# A minibinder for a bacterial FMN-binding domain

An arginine extends from one strand of our target, offering a positive charge right beside a hydrophobic patch. The target is a bacterial FMN-binding domain-containing protein of the pyridoxamine 5'-phosphate oxidase Alr4036 family, and the binder has 66 residues. Every structure and change in binding here is computed, not measured.

Target: MKNSFSHPDHFIAFIHSIFELRNSQKNHWLKTGVFATTSEKGVPSARMVVVRGVNEKLAIEIHTDSRSNKVLDLQKNPQVEILFYDPLTEIQLKCFGVAKIIHTGPLADAAWEKVPESSKKQYTSLLAPGTVIENTAAVEYRSISHFCIITLETQGIEYLKLGNPHQRIRWSLKNGVGILENLVP

Starting binder: MNYGNWEGMTKEEQREYARQQAEEISQERQEMIKQGEGSPFELFAASFDDDDDDEYDEFLDSFFPN

The predicted pose of the binder on its target:
Amino acid sequence: MKNSFSHPDHFIAFIHSIFELRNSQKNHWLKTGVFATTSEKGVPSARMVVVRGVNEKLAIEIHTDSRSNKVLDLQKNPQVEILFYDPLTEIQLKCFGVAKIIHTGPLADAAWEKVPESSKKQYTSLLAPGTVIENTAAVEYRSISHFCIITLETQGIEYLKLGNPHQRIRWSLKNGVGILENLVP
Amino acid sequence: MNYGNWEGMTKEEQREYARQQAEEISQERQEMIKQGEGSPFELFAASFDDDDDDEYDEFLDSFFPN
């Protein structure tokens, strides 16, 4: 571990730098990830999401429909994880923590105004995402937007880089203090 | 870099060191893409110009719906 990251702040600065490359590289592997949620009954569910922003605390912003299953899950169980994998560099990054939902108010309105016009339709289907329909041509759209923001407040990160040797590293918050641990891969 | 003491660096040196580590990974990835390595998705994503922020975001929106 000492040969790669000798300090928790070193690791966090490295992770920040990787995320910031999303701003200049369209094909960056951290643009999309698998967002995992758990229902009230403990049933796991996962889907791909687009990472819309990452702040200085590594809070991750995604956009969705307020009626979606991921939002229903979060209302009952806010513990979540987003997983990223790049097969080219063979790096897996996992960010986990607590999600918050922002459906209405000035932050949601501002983000909605920035959504490309061609993309706004996705948030206006008459029926919620996941509703059973006869065929895809039957999807109806209205003017009401169900746009909402999910913010993952990152409380931990796992980094796995395949190599010789493999590196598996966990950063986590313990009473507000970052700690860094080497893990068996 | 192994003798480099993170705590002994200035804040500016710390930022640059971490940035360079991230850039090395990025450069490896971009070279692989240039050589045609990657899935069809990665190669297609690489075809978007950096100036076309809205176009790629619209692509991602259509590919990963709610």

That arginine, target R52, pairs with D61 in the binder's fourth helix. The binder's second helix lies along target F14 and reaches the loop around L88, while its third touches target N27. We compare each mutant with the baseline, the best design so far.

## 1. Q21E/F63H

When Q21E/F63H is introduced, predicted binding improves. In the second helix, E21 keeps the glutamine's hydrogen bond to target H10 and its packing on F14, and now packs on H10 too. A carboxylate may suit that histidine, but we cannot separate its effect from that of position 63, where neither side chain makes lasting contact. Both substitutions enter the baseline.

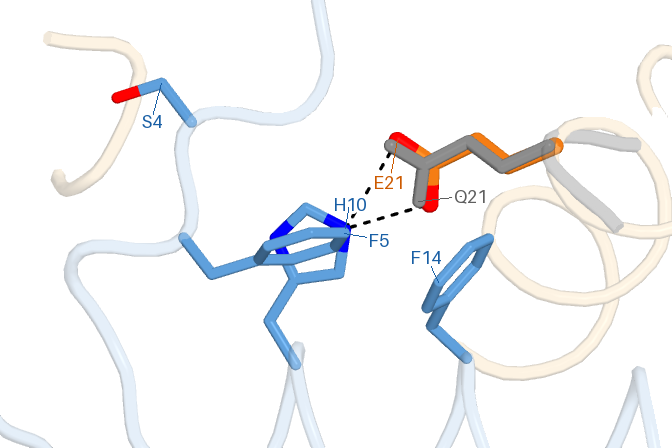
Q21E beside target H10 and F14, with the old side chain gray, the new one orange and target residues blue. Dashes in these pictures mark polar contacts in a single prediction; some don't hold up in repeat predictions, and the text doesn't count them.

## 2. Y3F/D61H

Y3F/D61H is predicted to bind less well than the baseline. In the first helix, position 3 shifts from target S6 and H7 to N3 and S4. H61 hydrogen-bonds to target R52, but loses the aspartate's salt bridge and its hydrogen bond to S119. Losing that charge pair is a plausible cost, though the two substitutions are confounded.

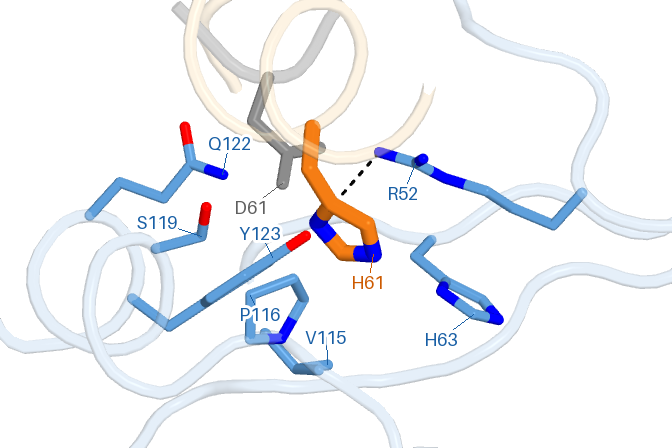
D61H among target R52, P116, S119 and Q122.

## 3. Y3M

Following Y3M, the binder is predicted to hold on about as strongly as before. The tyrosine rests on target S6 and H7, whereas methionine finds no consistent partner, so that packing seems dispensable. The baseline keeps Y3.

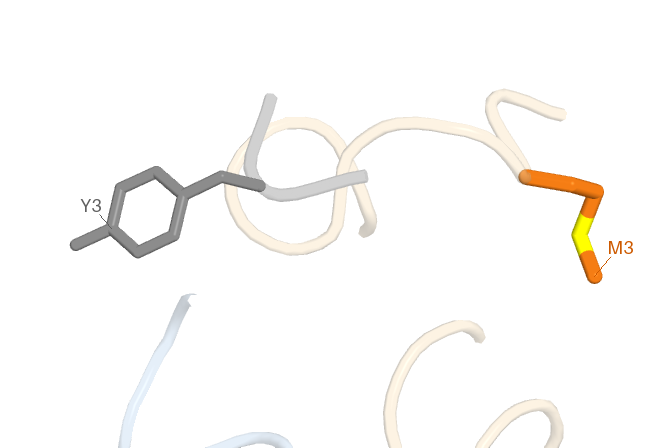
Y3M, with the old binder laid onto the new pose and no target residue near enough to draw.

## 4. N66W

Consider N66W: predicted affinity falls. The binder's terminal asparagine nestles against target T64, D65, Y123 and P129, with backbone-mediated hydrogen bonds to K70 and Q122. Tryptophan gives all this up and touches only target R47, probably because it is too bulky for that niche.

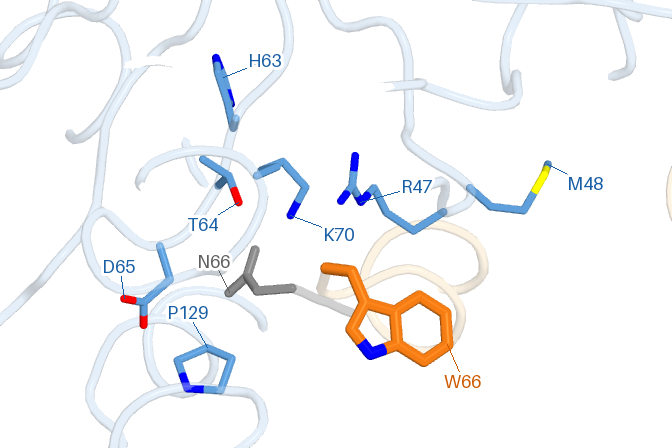
N66W with target R47, T64, D65, K70 and P129.

## 5. E58Y/D61E

With E58Y/D61E in the fourth helix, modelled binding declines. Y58 gains packing on target R52 and V115, but trades a hydrogen bond with S118 for one to the K114 backbone. E61 preserves the R52 salt bridge yet loses the bonds to S119 and Q122, and binder F64 leaves target V50. Keeping the charge pair is apparently not enough here.

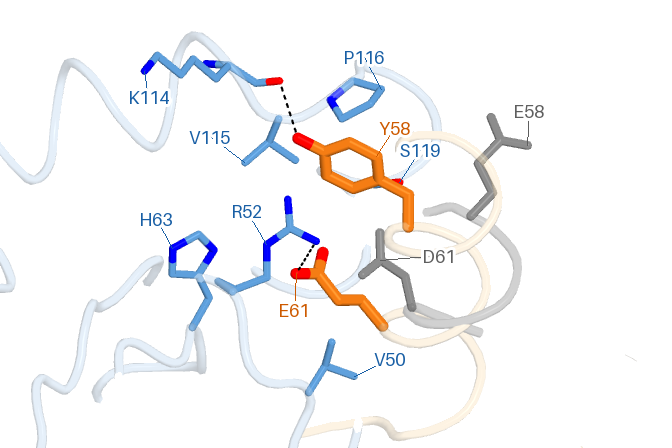
E58Y/D61E near target R52, K114, P116 and S119.

## 6. D49K/D57Y

D49K/D57Y is expected to outperform the baseline. Loop position 49 only grazes target K26, with either charge. In the fourth helix, Y57 packs on target P116, which the aspartate hardly reaches. Aromatic rings sit well on proline, so this may help, although neither substitution is tested alone. We carry both forward.

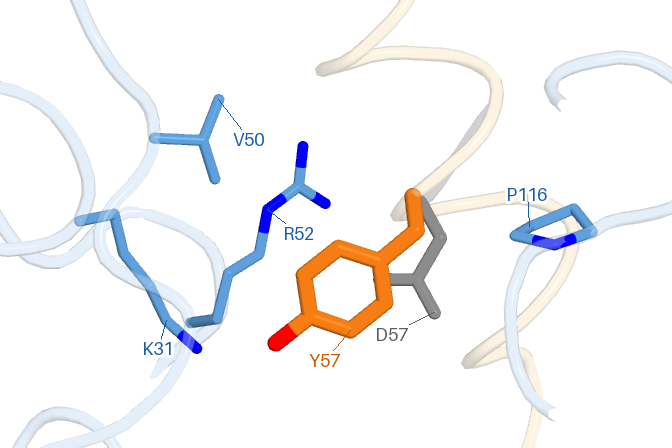
D57Y with target K31, V50, R52 and P116.

## 7. A22L/Y56Q

After A22L/Y56Q, predicted binding is far weaker. The mutant has no reliable pose, so we can reason only from the baseline. There, A22 in the second helix sits against target S17 and I18, perhaps leaving no room for leucine. Y56 in the fourth packs on target K26 and K31 and hydrogen-bonds to the K26 backbone. Crowding the first site or removing the ring from the second could be responsible.

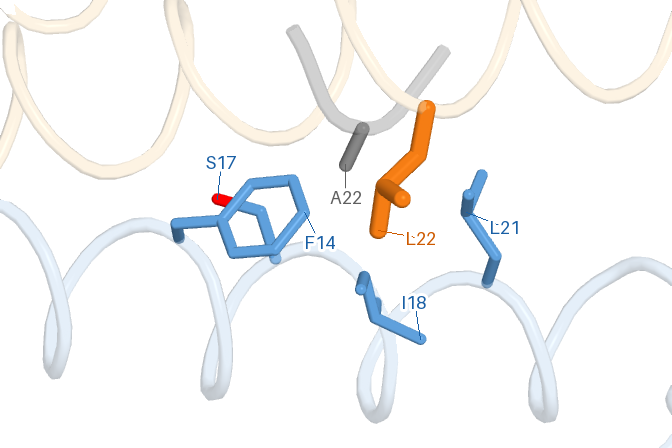
A22L laid onto the earlier design's pose, beside target F14, S17, I18 and L21.

## 8. E42D/Y57E

Take E42D/Y57E, for which computed affinity is lowered. Shortening position 42, in the third helix, takes its negative charge away from target D86. E57 stays on target P116 and adds a salt bridge to R52. Both changes look electrostatically sensible, so the contacts do not explain the decline.

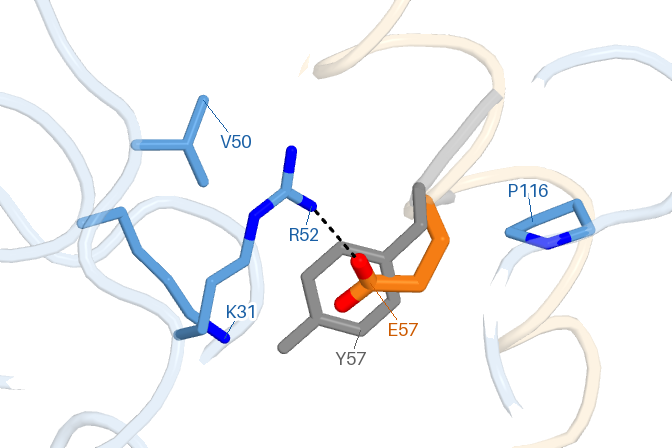
Y57E with target K31, V50, R52 and P116.

## 9. E37A/A46L

When E37A/A46L goes in, predicted binding weakens. Loop position 37 merely brushes target L88, before and after. In the third helix, A46 packs on target N27, but the larger leucine scarcely touches it, and binder D61 loses its backbone bond to target Q122. Leucine may disturb a close fit, though E37A could contribute.

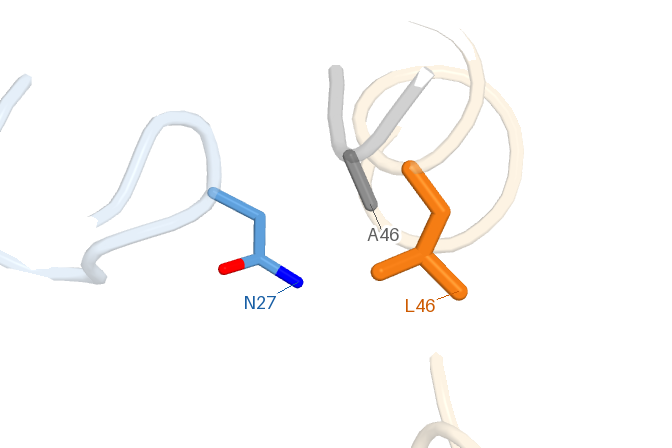
A46L next to target N27.

## 10. F44K

F44K is predicted to bind better than the baseline. Neither side chain at this third-helix position makes sustained contact with the target, so the interface offers no direct explanation. Lysine might help by making an acidic binder less negative. K44 joins the baseline.

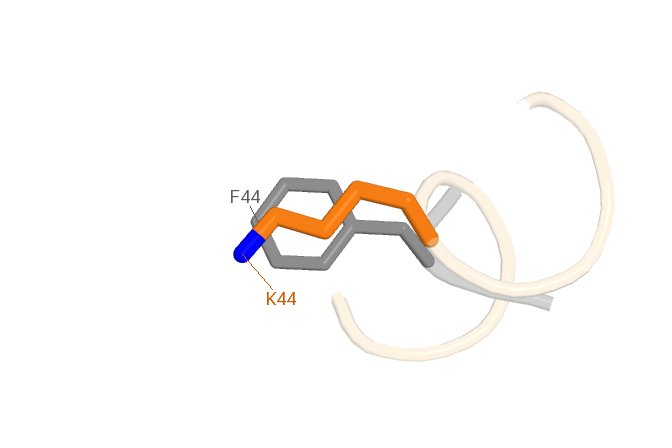
F44K, with no target residue close enough to draw.

## 11. D61K

Following D61K, the binder is predicted to bind much more weakly, and it cannot be placed with confidence. The aspartate pairs with target R52 and hydrogen-bonds to S119, while lysine would bring a positive charge toward that arginine. This single substitution supports what the histidine and glutamate mutants suggest: the site seems to prefer a short acid.

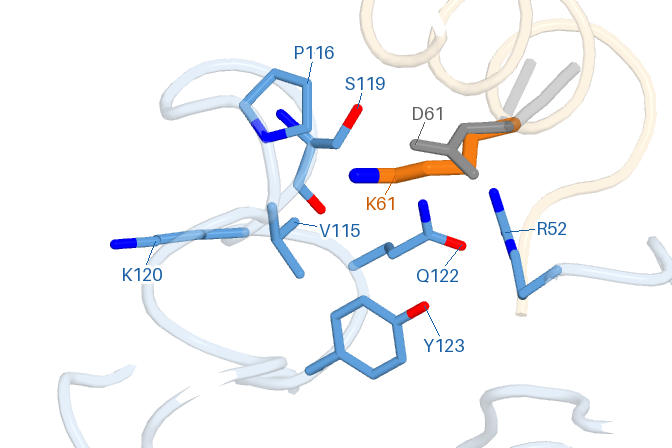
D61K laid onto the earlier design's pose, near target R52, S119 and Q122.

## 12. A45R

Now A45R: expected affinity drops sharply. Arginine retains the third-helix alanine's packing on target N27 and adds a hydrogen bond to the H28 backbone, and further contacts appear elsewhere. None of that accounts for the loss. A long cation may be hard to accommodate near target K26 and K31.

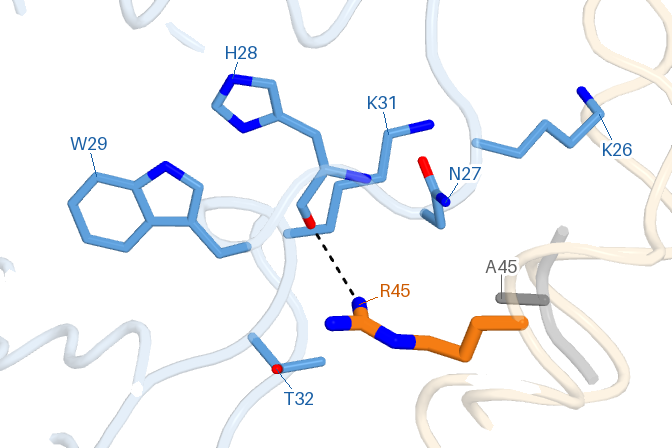
A45R among target K26, N27, H28 and K31.

## 13. M32K

With M32K in the second helix, predicted binding holds steady. Lysine packs on target L88 as methionine does, presumably through its hydrocarbon stem, and adds a hydrogen bond to that residue's backbone. The extra bond brings no evident benefit, and M32 stays.

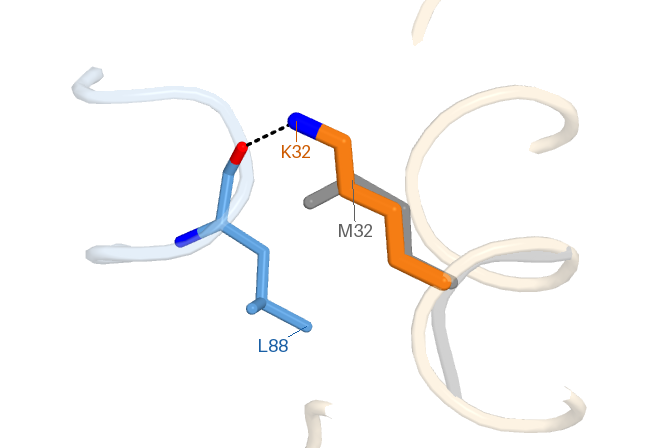
M32K against target L88.

## 14. I25F/N66D

I25F/N66D is modelled as weaker than the baseline. In the second helix, I25 fits against target F14, T89 and I91; phenylalanine keeps only I91 of these, and touches M1 and I18 instead. D66 gains a salt bridge to target R52 and more hydrogen bonds, but leaves D65 and P129. Either altered fit could outweigh the new polar contacts.

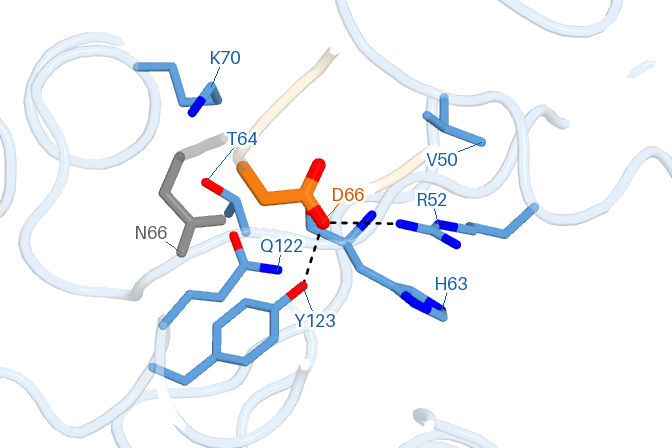
N66D with target R52, T64, K70, Q122 and Y123.

## 15. R19K/Y57E

After R19K/Y57E, computed binding is about as strong as before. Position 19, in the second helix, only skims target S17 in both forms. Y57 by now packs on target R52, V115, P116 and S119, while glutamate keeps P116 and forms a salt bridge with R52. The charge pair may offset the lost packing. The baseline stands.

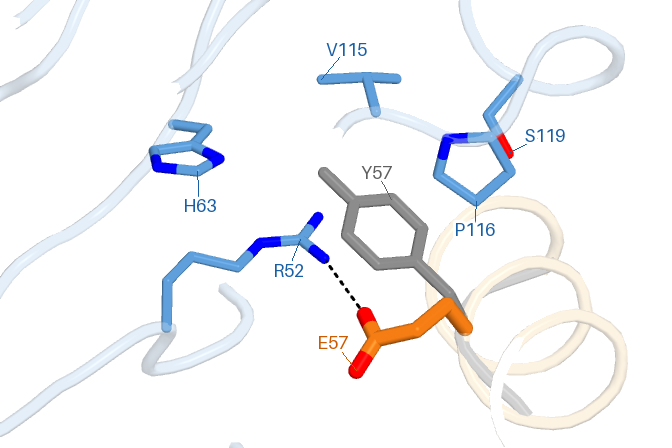
Y57E near target R52, V115, P116 and S119.

## 16. K49S/Y57E

Consider K49S/Y57E, where predicted affinity is essentially unchanged. Serine, like lysine, hardly meets target K26, and E57 repeats its trade of packing for a salt bridge. Two neutral results suggest that this baseline tolerates glutamate, and hint that the decline in mutant 8 depends on E42D or on that earlier background. We retain K49 and Y57.

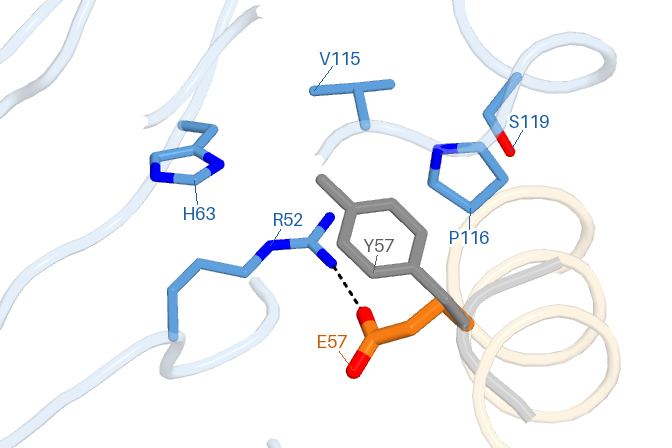
Y57E alongside target R52, H63, P116 and S119.

## 17. E7L/E42I

On introducing E7L/E42I, predicted binding improves. L7 packs on target H7 from the first helix, as the glutamate does. I42 removes the negative charge near target D86, while binder R29 gains packing on target H28 and binder I33 on target N27. Relieved repulsion may contribute, but D42 also leaves D86 and its mutant is predicted to do worse, so that cannot be assumed to suffice. Both substitutions are kept, with the credit unassigned.

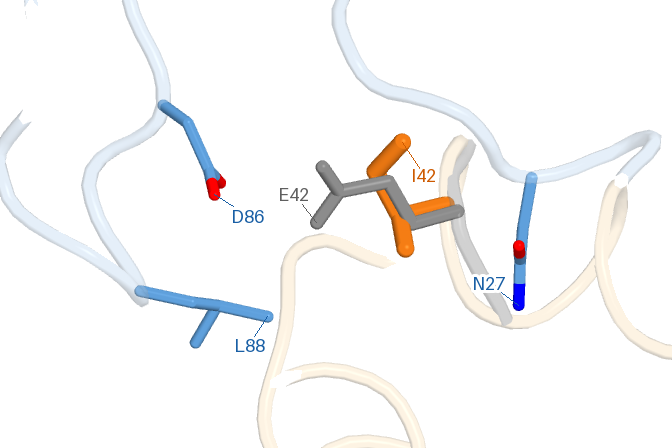
E42I with target N27, D86 and L88.

## What this target wants

The best design carries E7L/Q21E/E42I/F44K/D49K/D57Y/F63H. It has a confidently modelled interface and is predicted to bind far better than the start.

Final binder: MNYGNWLGMTKEEQREYARQEAEEISQERQEMIKQGEGSPFILKAASFKDDDDDEYYEFLDSHFPN

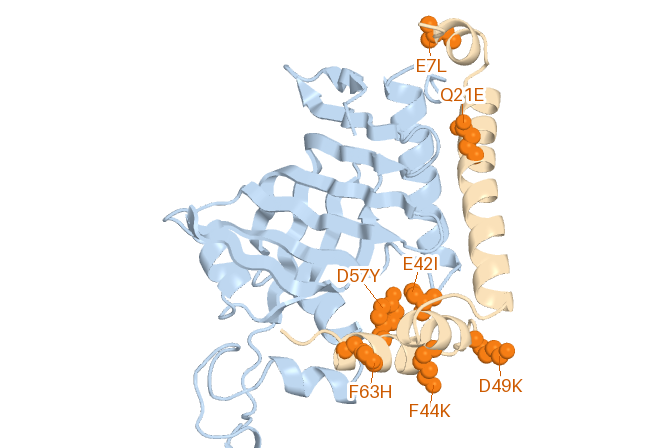
The final complex, with the target pale blue, the binder pale orange and side chains that differ from the start as orange spheres.

The predictions favor a short acid at binder position 61, facing target R52 and S119, and a compact asparagine at 66, beside target T64 and Y123. They favor alanine at 45, and probably 46, against target N27. Evidence from paired substitutions also supports keeping a small A22, a branched I25, an aromatic Y56 and a hydrogen-bonding E58, and adopting E21 at target H10 and a nonpolar residue at 42. Position 57 accepts tyrosine or, in the later baseline, glutamate over target P116, and lysine is preferred to phenylalanine at 44, away from the contacts.

Other interface residues go untested: binder W6 on target H7 and H10, R29 paired with target D86, D53 paired with target K26, and L60 and F64 on the hydrophobic patch around target V50.

Above all, the predictions argue against positive charge at binder position 61 and against bulky replacements at 45 and 66. Extra hydrogen bonds and salt bridges do not, on their own, promise better predicted binding at this site.